The target is a nitroreductase family deazaflavin-dependent oxidoreductase from Actinomycetes.

Target sequence: MTDSSFRPERTYRPSRWRHIENVAMSTFTRAGLVPHSYLLATRGRRTGKIRRNPVLVVDLHGKRWLVAPYGSVGWVHNARAAGDVELSRRRDTRRYSIREVSAEEAGPVLRRYIELASATRRYFEASRNDPVERFVAEAGHHPVFELLPPT

Starting nanobody, numbered sequentially along the chain: QVQLVESGGGLVQAGGSLRLSCAASERISSFFSMGWFRQAPGKEREFVAAIVVRIGSTDYADSVKGRFTISRDNNKNTISLQMNSLKPEDTAVYYCAAKSYWGFPGPSDDYAHWGQGTQVTVSS

The two are predicted to dock like this:
Amino acid sequence: MTDSSFRPERTYRPSRWRHIENVAMSTFTRAGLVPHSYLLATRGRRTGKIRRNPVLVVDLHGKRWLVAPYGSVGWVHNARAAGDVELSRRRDTRRYSIREVSAEEAGPVLRRYIELASATRRYFEASRNDPVERFVAEAGHHPVFELLPPT
Amino acid sequence: QVQLVESGGGLVQAGGSLRLSCAASERISSFFSMGWFRQAPGKEREFVAAIVVRIGSTDYADSVKGRFTISRDNNKNTISLQMNSLKPEDTAVYYCAAKSYWGFPGPSDDYAHWGQGTQVTVSS
Repeated sequence: MTDSSFRPERTYRPSRWRHIENVAMSTFTRAGLVPHSYLLATRGRRTGKIRRNPVLVVDLHGKRWLVAPYGSVGWVHNARAAGDVELSRRRDTRRYSIREVSAEEAGPVLRRYIELASATRRYFEASRNDPVERFVAEAGHHPVFELLPPT
Repeated sequence: QVQLVESGGGLVQAGGSLRLSCAASERISSFFSMGWFRQAPGKEREFVAAIVVRIGSTDYADSVKGRFTISRDNNKNTISLQMNSLKPEDTAVYYCAAKSYWGFPGPSDDYAHWGQGTQVTVSS
């Protein structure tokens, strides 16, 4: 069943077009054609099924980070439950342990994130020219994880 | 700032044709997908047609299939909508929109960039 609900001020897209976009973006991401992006695999916490979606990986201070700009969405719940994720790009597939970071650690990562993923800016109150403290203040809306070697 | 500018709208008799064009202020290859939407008075904005810019995959609203064709021209930095066999029901403001590679997947139906729109009026 297609999503037939319309909301005020939102644009309806057919589920068919949405599927075409999702397949294309996942293909481009797996092929390494989208800079900084990887195909993230997480295990569904209730179903056990593997879910895949593109994600941008932030490099900062010699560490690598995941950011959920839209909040605690499905992959965030799955990652929290599993404690690890898998990232794929080209022929390279690697498993990582994750650590959800404090607001203080998240602030610099979030500021860097919106420089790389500028289309996500409208989901942040702070802008890239603001002090890191502005990003710390809203870090609760944007989960951040550090990528660590597997245990 | 990305800007999208539509042109080619106007008044046409039922059964006629129009070609809409959308010029982008940067290369269209920088966008993941682009599309056309329309809004008639008193109605919600609705999907018309879209294209994945890199590979040319397309889709259309069922109400326009066989009559409308979306195309891209990387050299002219535009997308176009050829509208044939126009009906009074096609009367609307037509908008060009573009979706970024960044922030995907996002909230459903979010396009990052929109044009100002061009009026298409189809008379009986």

Every structure and outcome here is a computed prediction, untested by experiment.

How would binding shift if the nanobody took on p.Arg54Leu, p.Tyr101Phe and p.Ser108Gly?

Prediction: It would likely weaken. In CDR2, Leu54 keeps the arginine's contact with target Phe28 but no longer reaches Leu33. In CDR3, Phe101 meets target Met25, Phe28 and Val34 just as the tyrosine does, while Gly108 gives up faint contacts with target Arg13 and Arg18. The binder's Pro105 and Pro107 also lose some packing.

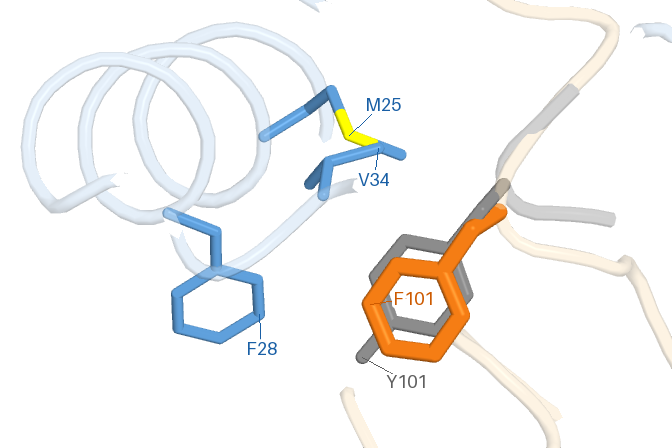
p.Tyr101Phe beside target Met25, Phe28 and Val34, with the old side chain gray, the new one orange and the target blue. Dashes in these pictures mark polar contacts in a single prediction; the text counts only contacts that most of the models share.

What is the verdict on just p.Arg54Leu and p.Tyr101Phe: help, hindrance or neither?

Prediction: A hindrance, so the starting design remains the parent. Target Leu33 again drops out of reach, and the binder's Phe47 and Asp59 lose touch with target Trp17 and Ile20, respectively. Phe101 keeps its neighbors, so the contacts reveal no cost of removing the hydroxyl.

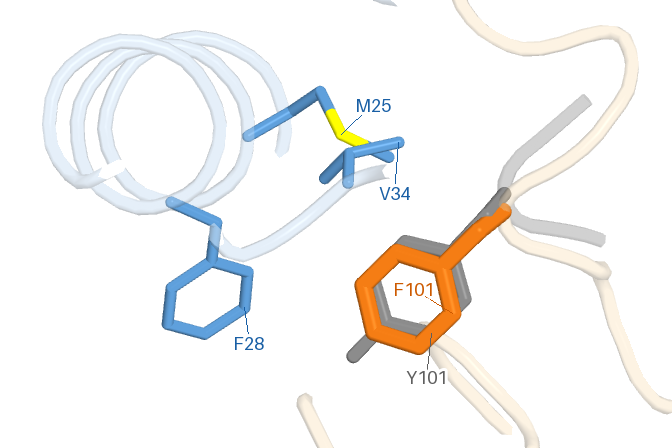
p.Tyr101Phe with target Met25, Phe28 and Val34.

In what direction, if any, would p.Arg54Leu, p.Ser108Gly and p.Ala112Asn move binding?

Prediction: Upward, and this mutant becomes the parent. In CDR3, Asn112 rests against target Ala119, whereas the alanine only grazes Arg122. The binder's Asp109 gains a backbone hydrogen bond to target Arg13, perhaps helped by a flexible glycine next door. Leu54 and Gly108 are evidently tolerable, which casts suspicion on Phe101 in the earlier mutants without proving it responsible.

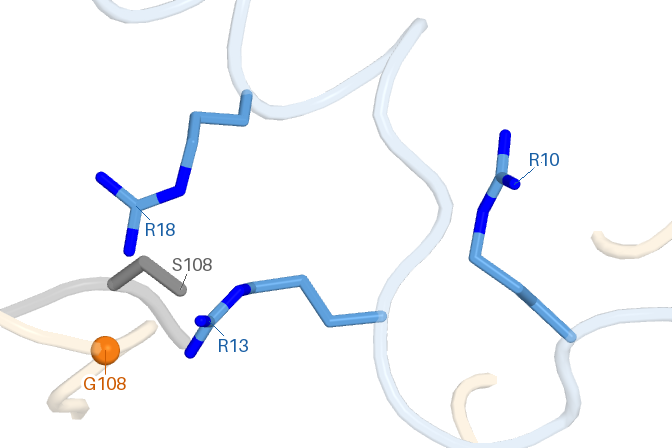
p.Ser108Gly near target Arg10, Arg13 and Arg18.

How would binding respond to p.Phe32Leu and p.Pro107Phe?

Prediction: It would probably weaken sharply. Phe32 in CDR1 lies across a target helix at Glu21, Ala24, Met25 and Phe28, and the smaller leucine misses Ala24. In CDR3, Phe107 loses the proline's contact with target Tyr70 and finds no steady replacement. The pose shifts, pulling framework Phe47 off target Pro14 and Trp17.

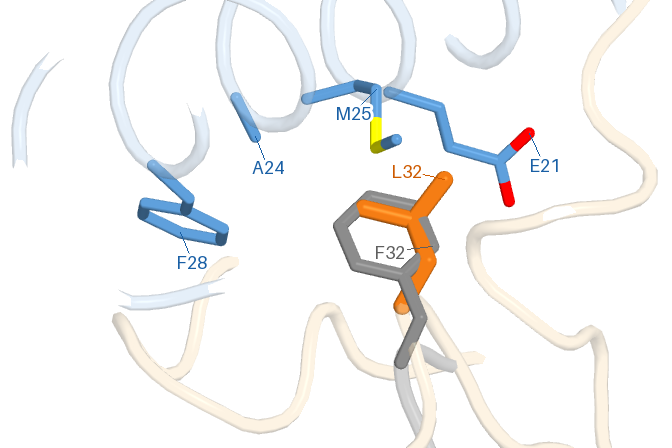
p.Phe32Leu against target Glu21, Ala24, Met25 and Phe28.

Would p.Phe104Tyr, p.Pro107Tyr and p.Asn112Gly help, hinder or do neither?

Prediction: Hinder, badly. In the parent, these CDR3 positions touch the target's Glu21, Asn22 and Met25 (Phe104), Tyr70 (Pro107) and Ala119 (Asn112). The mutant cannot be placed reliably, so its contacts are unknown. Removing a proline while adding a glycine may leave the loop too loose.

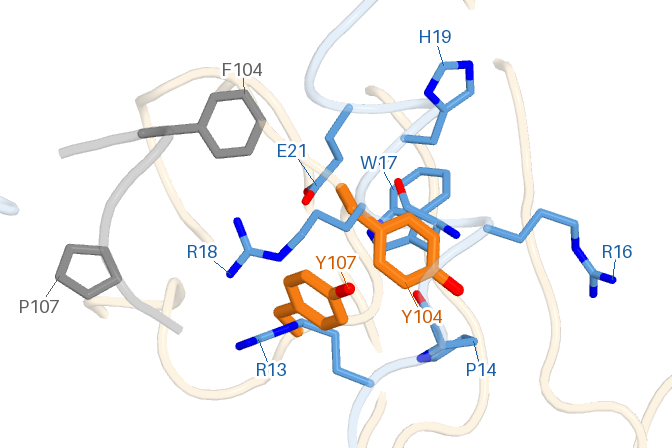
p.Phe104Tyr and p.Pro107Tyr laid onto the parent's pose, near target Arg13, Trp17, Arg18 and Glu21.

Which way would p.Ile51Asn, p.Ile55Pro and p.Asp109Glu move binding?

Prediction: Steeply downward. The parent's Ile55 leans on target Phe28, Ile51 only brushes Trp17, and Asp109 holds Arg13 through a salt bridge and a backbone hydrogen bond. No trustworthy arrangement emerges for the mutant. Glutamate preserves the charge, so the trouble could be its length, or a CDR2 distorted by the asparagine and proline.

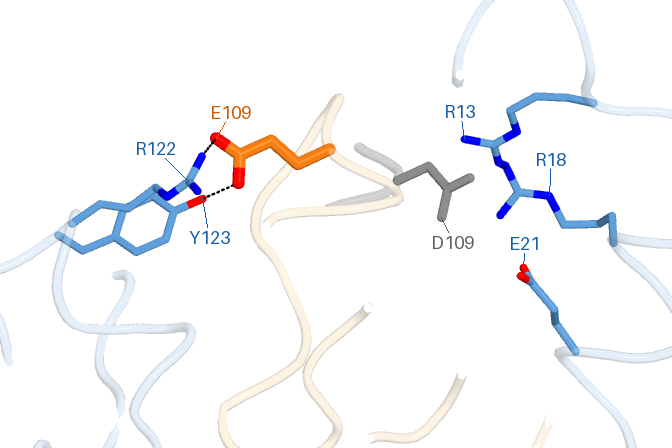
p.Asp109Glu among target Arg13, Arg18, Glu21, Arg122 and Tyr123.

How would binding shift with p.Trp102Tyr and p.Phe104Lys in CDR3?

Prediction: It would likely weaken a great deal. Tyr102 retains the tryptophan's contacts with target Leu56 and Ala117, losing the hydrogen bond to Ser37 but forming others. Lys104 leaves the phenylalanine's site at target Glu21, Asn22 and Met25 for Tyr70 and Tyr123. The new hydrogen bonds may not repay the loss of aromatic packing.

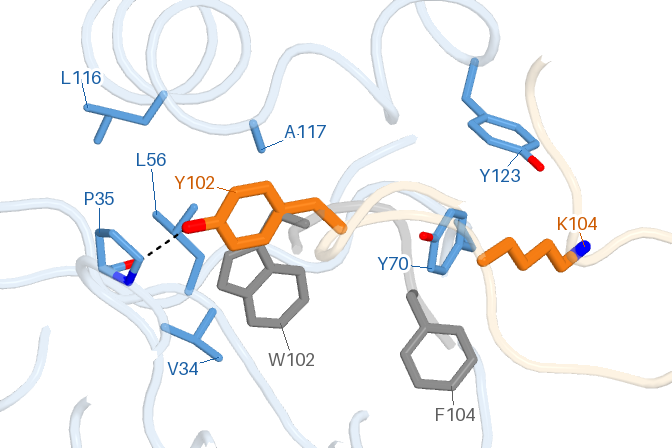
p.Trp102Tyr and p.Phe104Lys with target Val34, Pro35, Leu56, Tyr70, Ala117 and Tyr123.

What is the verdict on p.Leu54Phe and p.Ile55Met in CDR2?

Prediction: A major hindrance. Phe54 keeps target Phe28 and adds Leu33, while Met55 leaves Phe28 for Ala24. The contacts hardly explain so large a drop, though a branched isoleucine may brace against the target's ring better than a flexible methionine.

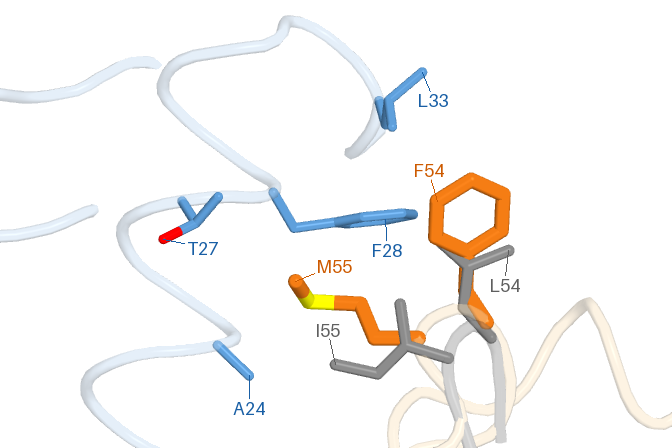
p.Leu54Phe and p.Ile55Met beside target Ala24, Thr27, Phe28 and Leu33.

In what direction would p.Trp102Phe and p.Phe104Leu take binding?

Prediction: Downward. Phe102 keeps target Ala117 and picks up Pro35, but loses Leu56 and cannot hydrogen bond to Ser37. Leu104 moves from the target helix to Val55 and Pro69. Staying hydrophobic is apparently not enough when both side chains shrink.

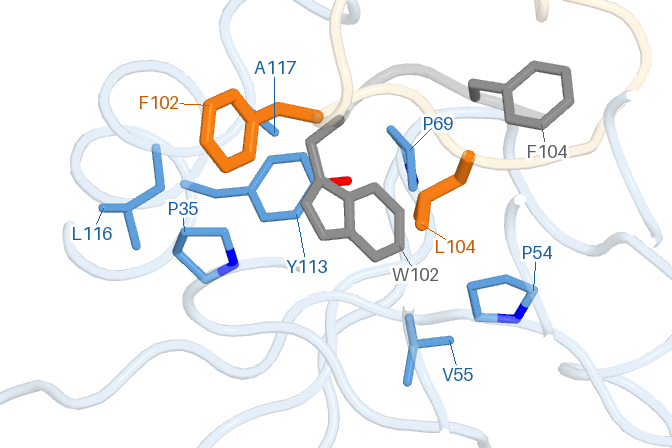
p.Trp102Phe and p.Phe104Leu with target Pro35, Val55, Pro69 and Ala117.

How would binding change if CDR3 took on p.Trp102Pro and p.Gly103His?

Prediction: It would probably strengthen, making this mutant the parent. Pro102 keeps only target Ala117 of the tryptophan's partners, and His103 settles against target Met25. The binder's Phe104 takes over both the tryptophan's contact with target Leu56 and the glycine's backbone hydrogen bond to Tyr70. The loop seems to repack as a unit, possibly stiffened by proline, so neither substitution earns the credit alone.

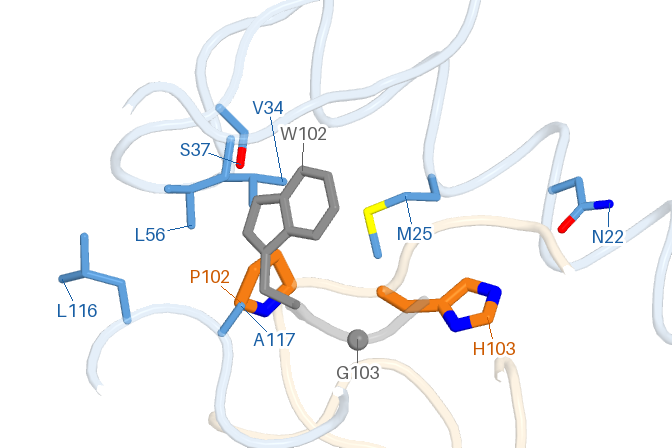
p.Trp102Pro and p.Gly103His near target Asn22, Met25, Ser37, Leu56 and Ala117.

Are p.Phe32His and p.Phe104Gln a help, a hindrance or neither?

Prediction: A severe hindrance. His32 hydrogen bonds to the backbone of target Glu21 but lets go of Ala24 and Phe28. Gln104 finds hydrogen bonds to target Val67 and Trp75 while abandoning Pro54 and Leu56. Framework Phe47 also slips off target Pro14 and Trp17. Polar groups look like poor substitutes for rings on these greasy patches.

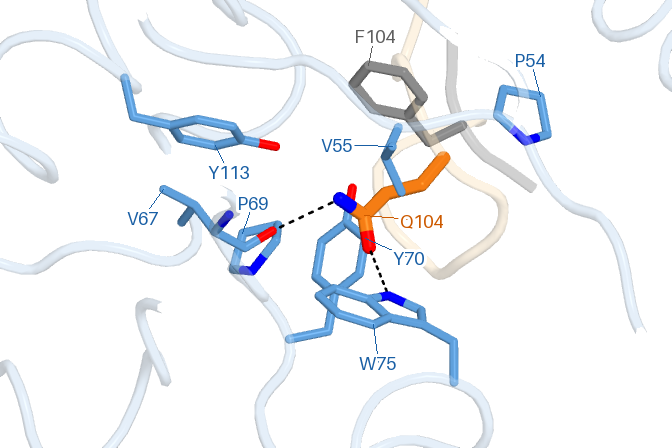
p.Phe104Gln with target Pro54, Val55, Val67, Pro69 and Trp75.

Where would p.Pro102Leu, p.Phe104Val and p.Gly108Val send binding?

Prediction: Far downward. Leu102 exchanges target Ala117 for Leu56 and Leu116. Val104 stays with target Tyr70 but loses the strand from Pro54 to Leu56, probably for lack of reach. Val108 forfeits the glycine's backbone hydrogen bond to target Tyr123, and the binder's His103 comes away from target Met25.

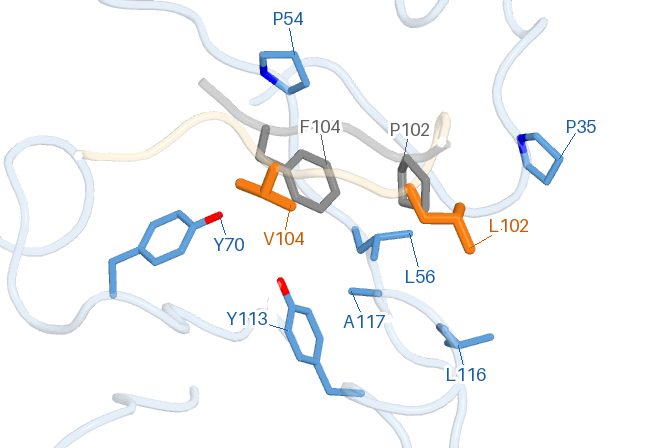
p.Phe104Val and p.Pro102Leu near target Pro54, Leu56, Tyr70, Leu116 and Ala117.

How would binding shift with p.Phe32His and p.Val52Ile?

Prediction: It would likely weaken. This time His32 holds on to target Ala24, Met25 and Phe28, and Ile52 in CDR2 adds Glu21 to the valine's Trp17, Ala24 and Phe28. However, the binder's Asp59 loses packing against target Arg16 and its hydrogen bond to the Trp17 backbone. Histidine's polarity or isoleucine's extra bulk could be responsible.

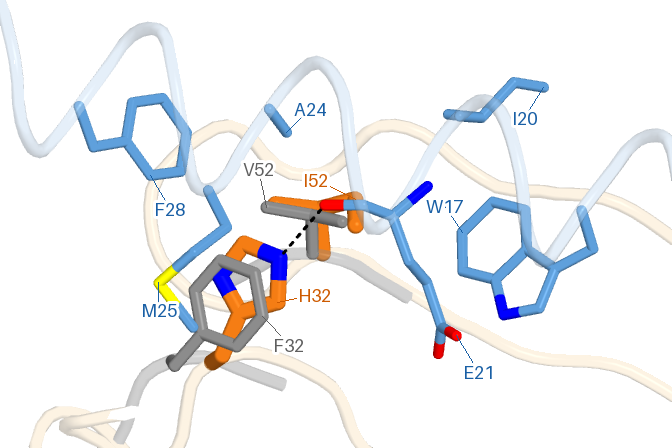
p.Phe32His and p.Val52Ile against target Trp17, Glu21, Ala24, Met25 and Phe28.

What is the verdict on p.Thr58Asp and p.Asp59Glu in CDR2?

Prediction: A help, and this mutant becomes the parent. Asp58, like the threonine, only skims target Trp17 and Ile20. Glu59 keeps the salt bridge to target Arg16 and stays against Trp17, though it loses Ile20 and the hydrogen bond to Trp17's backbone. Elsewhere, the binder's Phe47 reaches target Arg13 and Gly106 hydrogen bonds to Arg10, while Gly108 releases Tyr123. Added negative charge may suit this arginine-rich stretch, but the contacts offer no simple explanation.

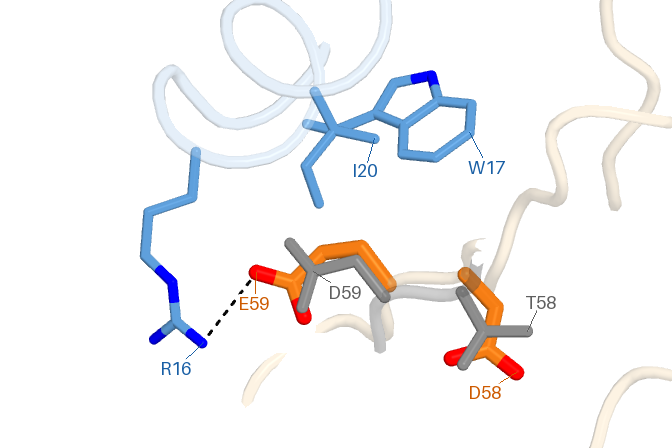
p.Asp59Glu and p.Thr58Asp beside target Arg16, Trp17 and Ile20.

In what direction would p.Phe32Asp and p.Ser33Leu in CDR1 move binding?

Prediction: Sharply downward. In the parent, Phe32 covers the target helix and Ser33 hydrogen bonds to its Glu21. The mutant has no dependable binding position. Aspartate would bring a negative charge to a largely nonpolar patch beside that glutamate, and leucine lacks serine's hydroxyl, so either could hurt.

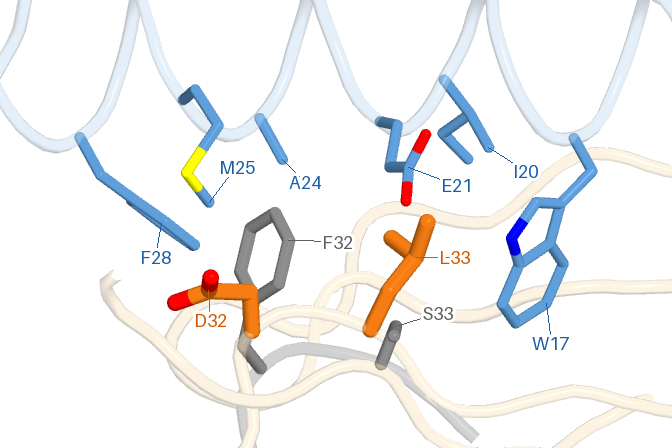
p.Phe32Asp and p.Ser33Leu with target Glu21, Ala24, Met25 and Phe28.

How would binding respond to p.His103Trp and p.Pro107Glu?

Prediction: It would probably weaken. Trp103 still touches target Glu21, Asn22 and Met25, but without the histidine's hydrogen bond to Asn22. Glu107 trades the proline's contact with target Tyr70 for a backbone hydrogen bond to Arg10, which the binder's Gly106 loses. A bigger ring and a less constrained loop may both fit less well.

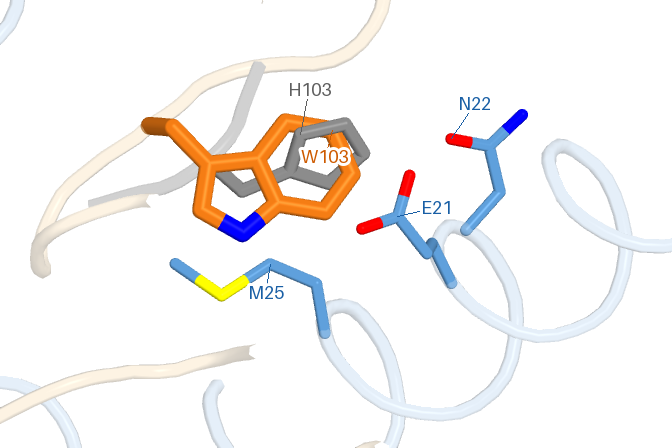
p.His103Trp against target Glu21, Asn22 and Met25.

The best design carries p.Arg54Leu, p.Thr58Asp, p.Asp59Glu, p.Trp102Pro, p.Gly103His, p.Ser108Gly and p.Ala112Asn. Its interface is modelled with confidence, and it is predicted to bind far better than the starting nanobody.

Final sequence: QVQLVESGGGLVQAGGSLRLSCAASERISSFFSMGWFRQAPGKEREFVAAIVVLIGSDEYADSVKGRFTISRDNNKNTISLQMNSLKPEDTAVYYCAAKSYPHFPGPGDDYNHWGQGTQVTVSS

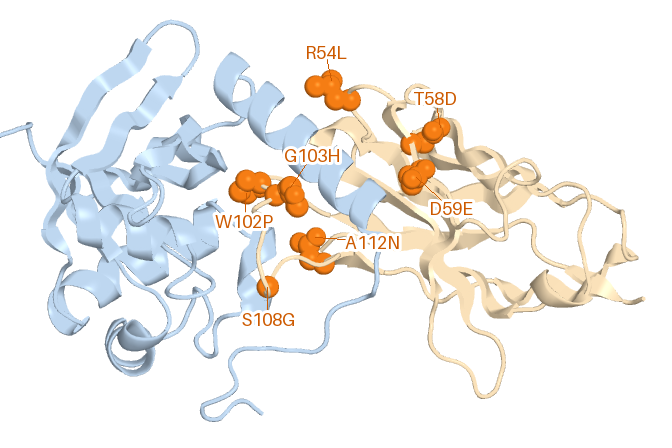
The whole final complex, with the target pale blue, the binder pale orange and the side chains that differ from the start as orange spheres.

So what does this target want? The predictions favor nonpolar cover for its helix from Trp17 to Phe28, supplied by the binder's Phe32, Phe47, Val52, Leu54, Ile55 and Tyr101, with Ser33 and Lys99 answering target Glu21. In CDR3, they favor Pro102 paired with His103, Phe104 against the target's Pro54 to Leu56 strand, and Pro107 against target Tyr70. They also favor acids facing the target's arginines: Glu59 at Arg16, Asp109 at Arg13 and Asp110 at Arg122.

The changes to avoid are smaller or more polar side chains at binder positions 32 and 104, and replacements for Ile55 or Pro107. Every mutant carrying one fares worse in the predictions, even when it gains hydrogen bonds, although each also carries other substitutions that may share the blame.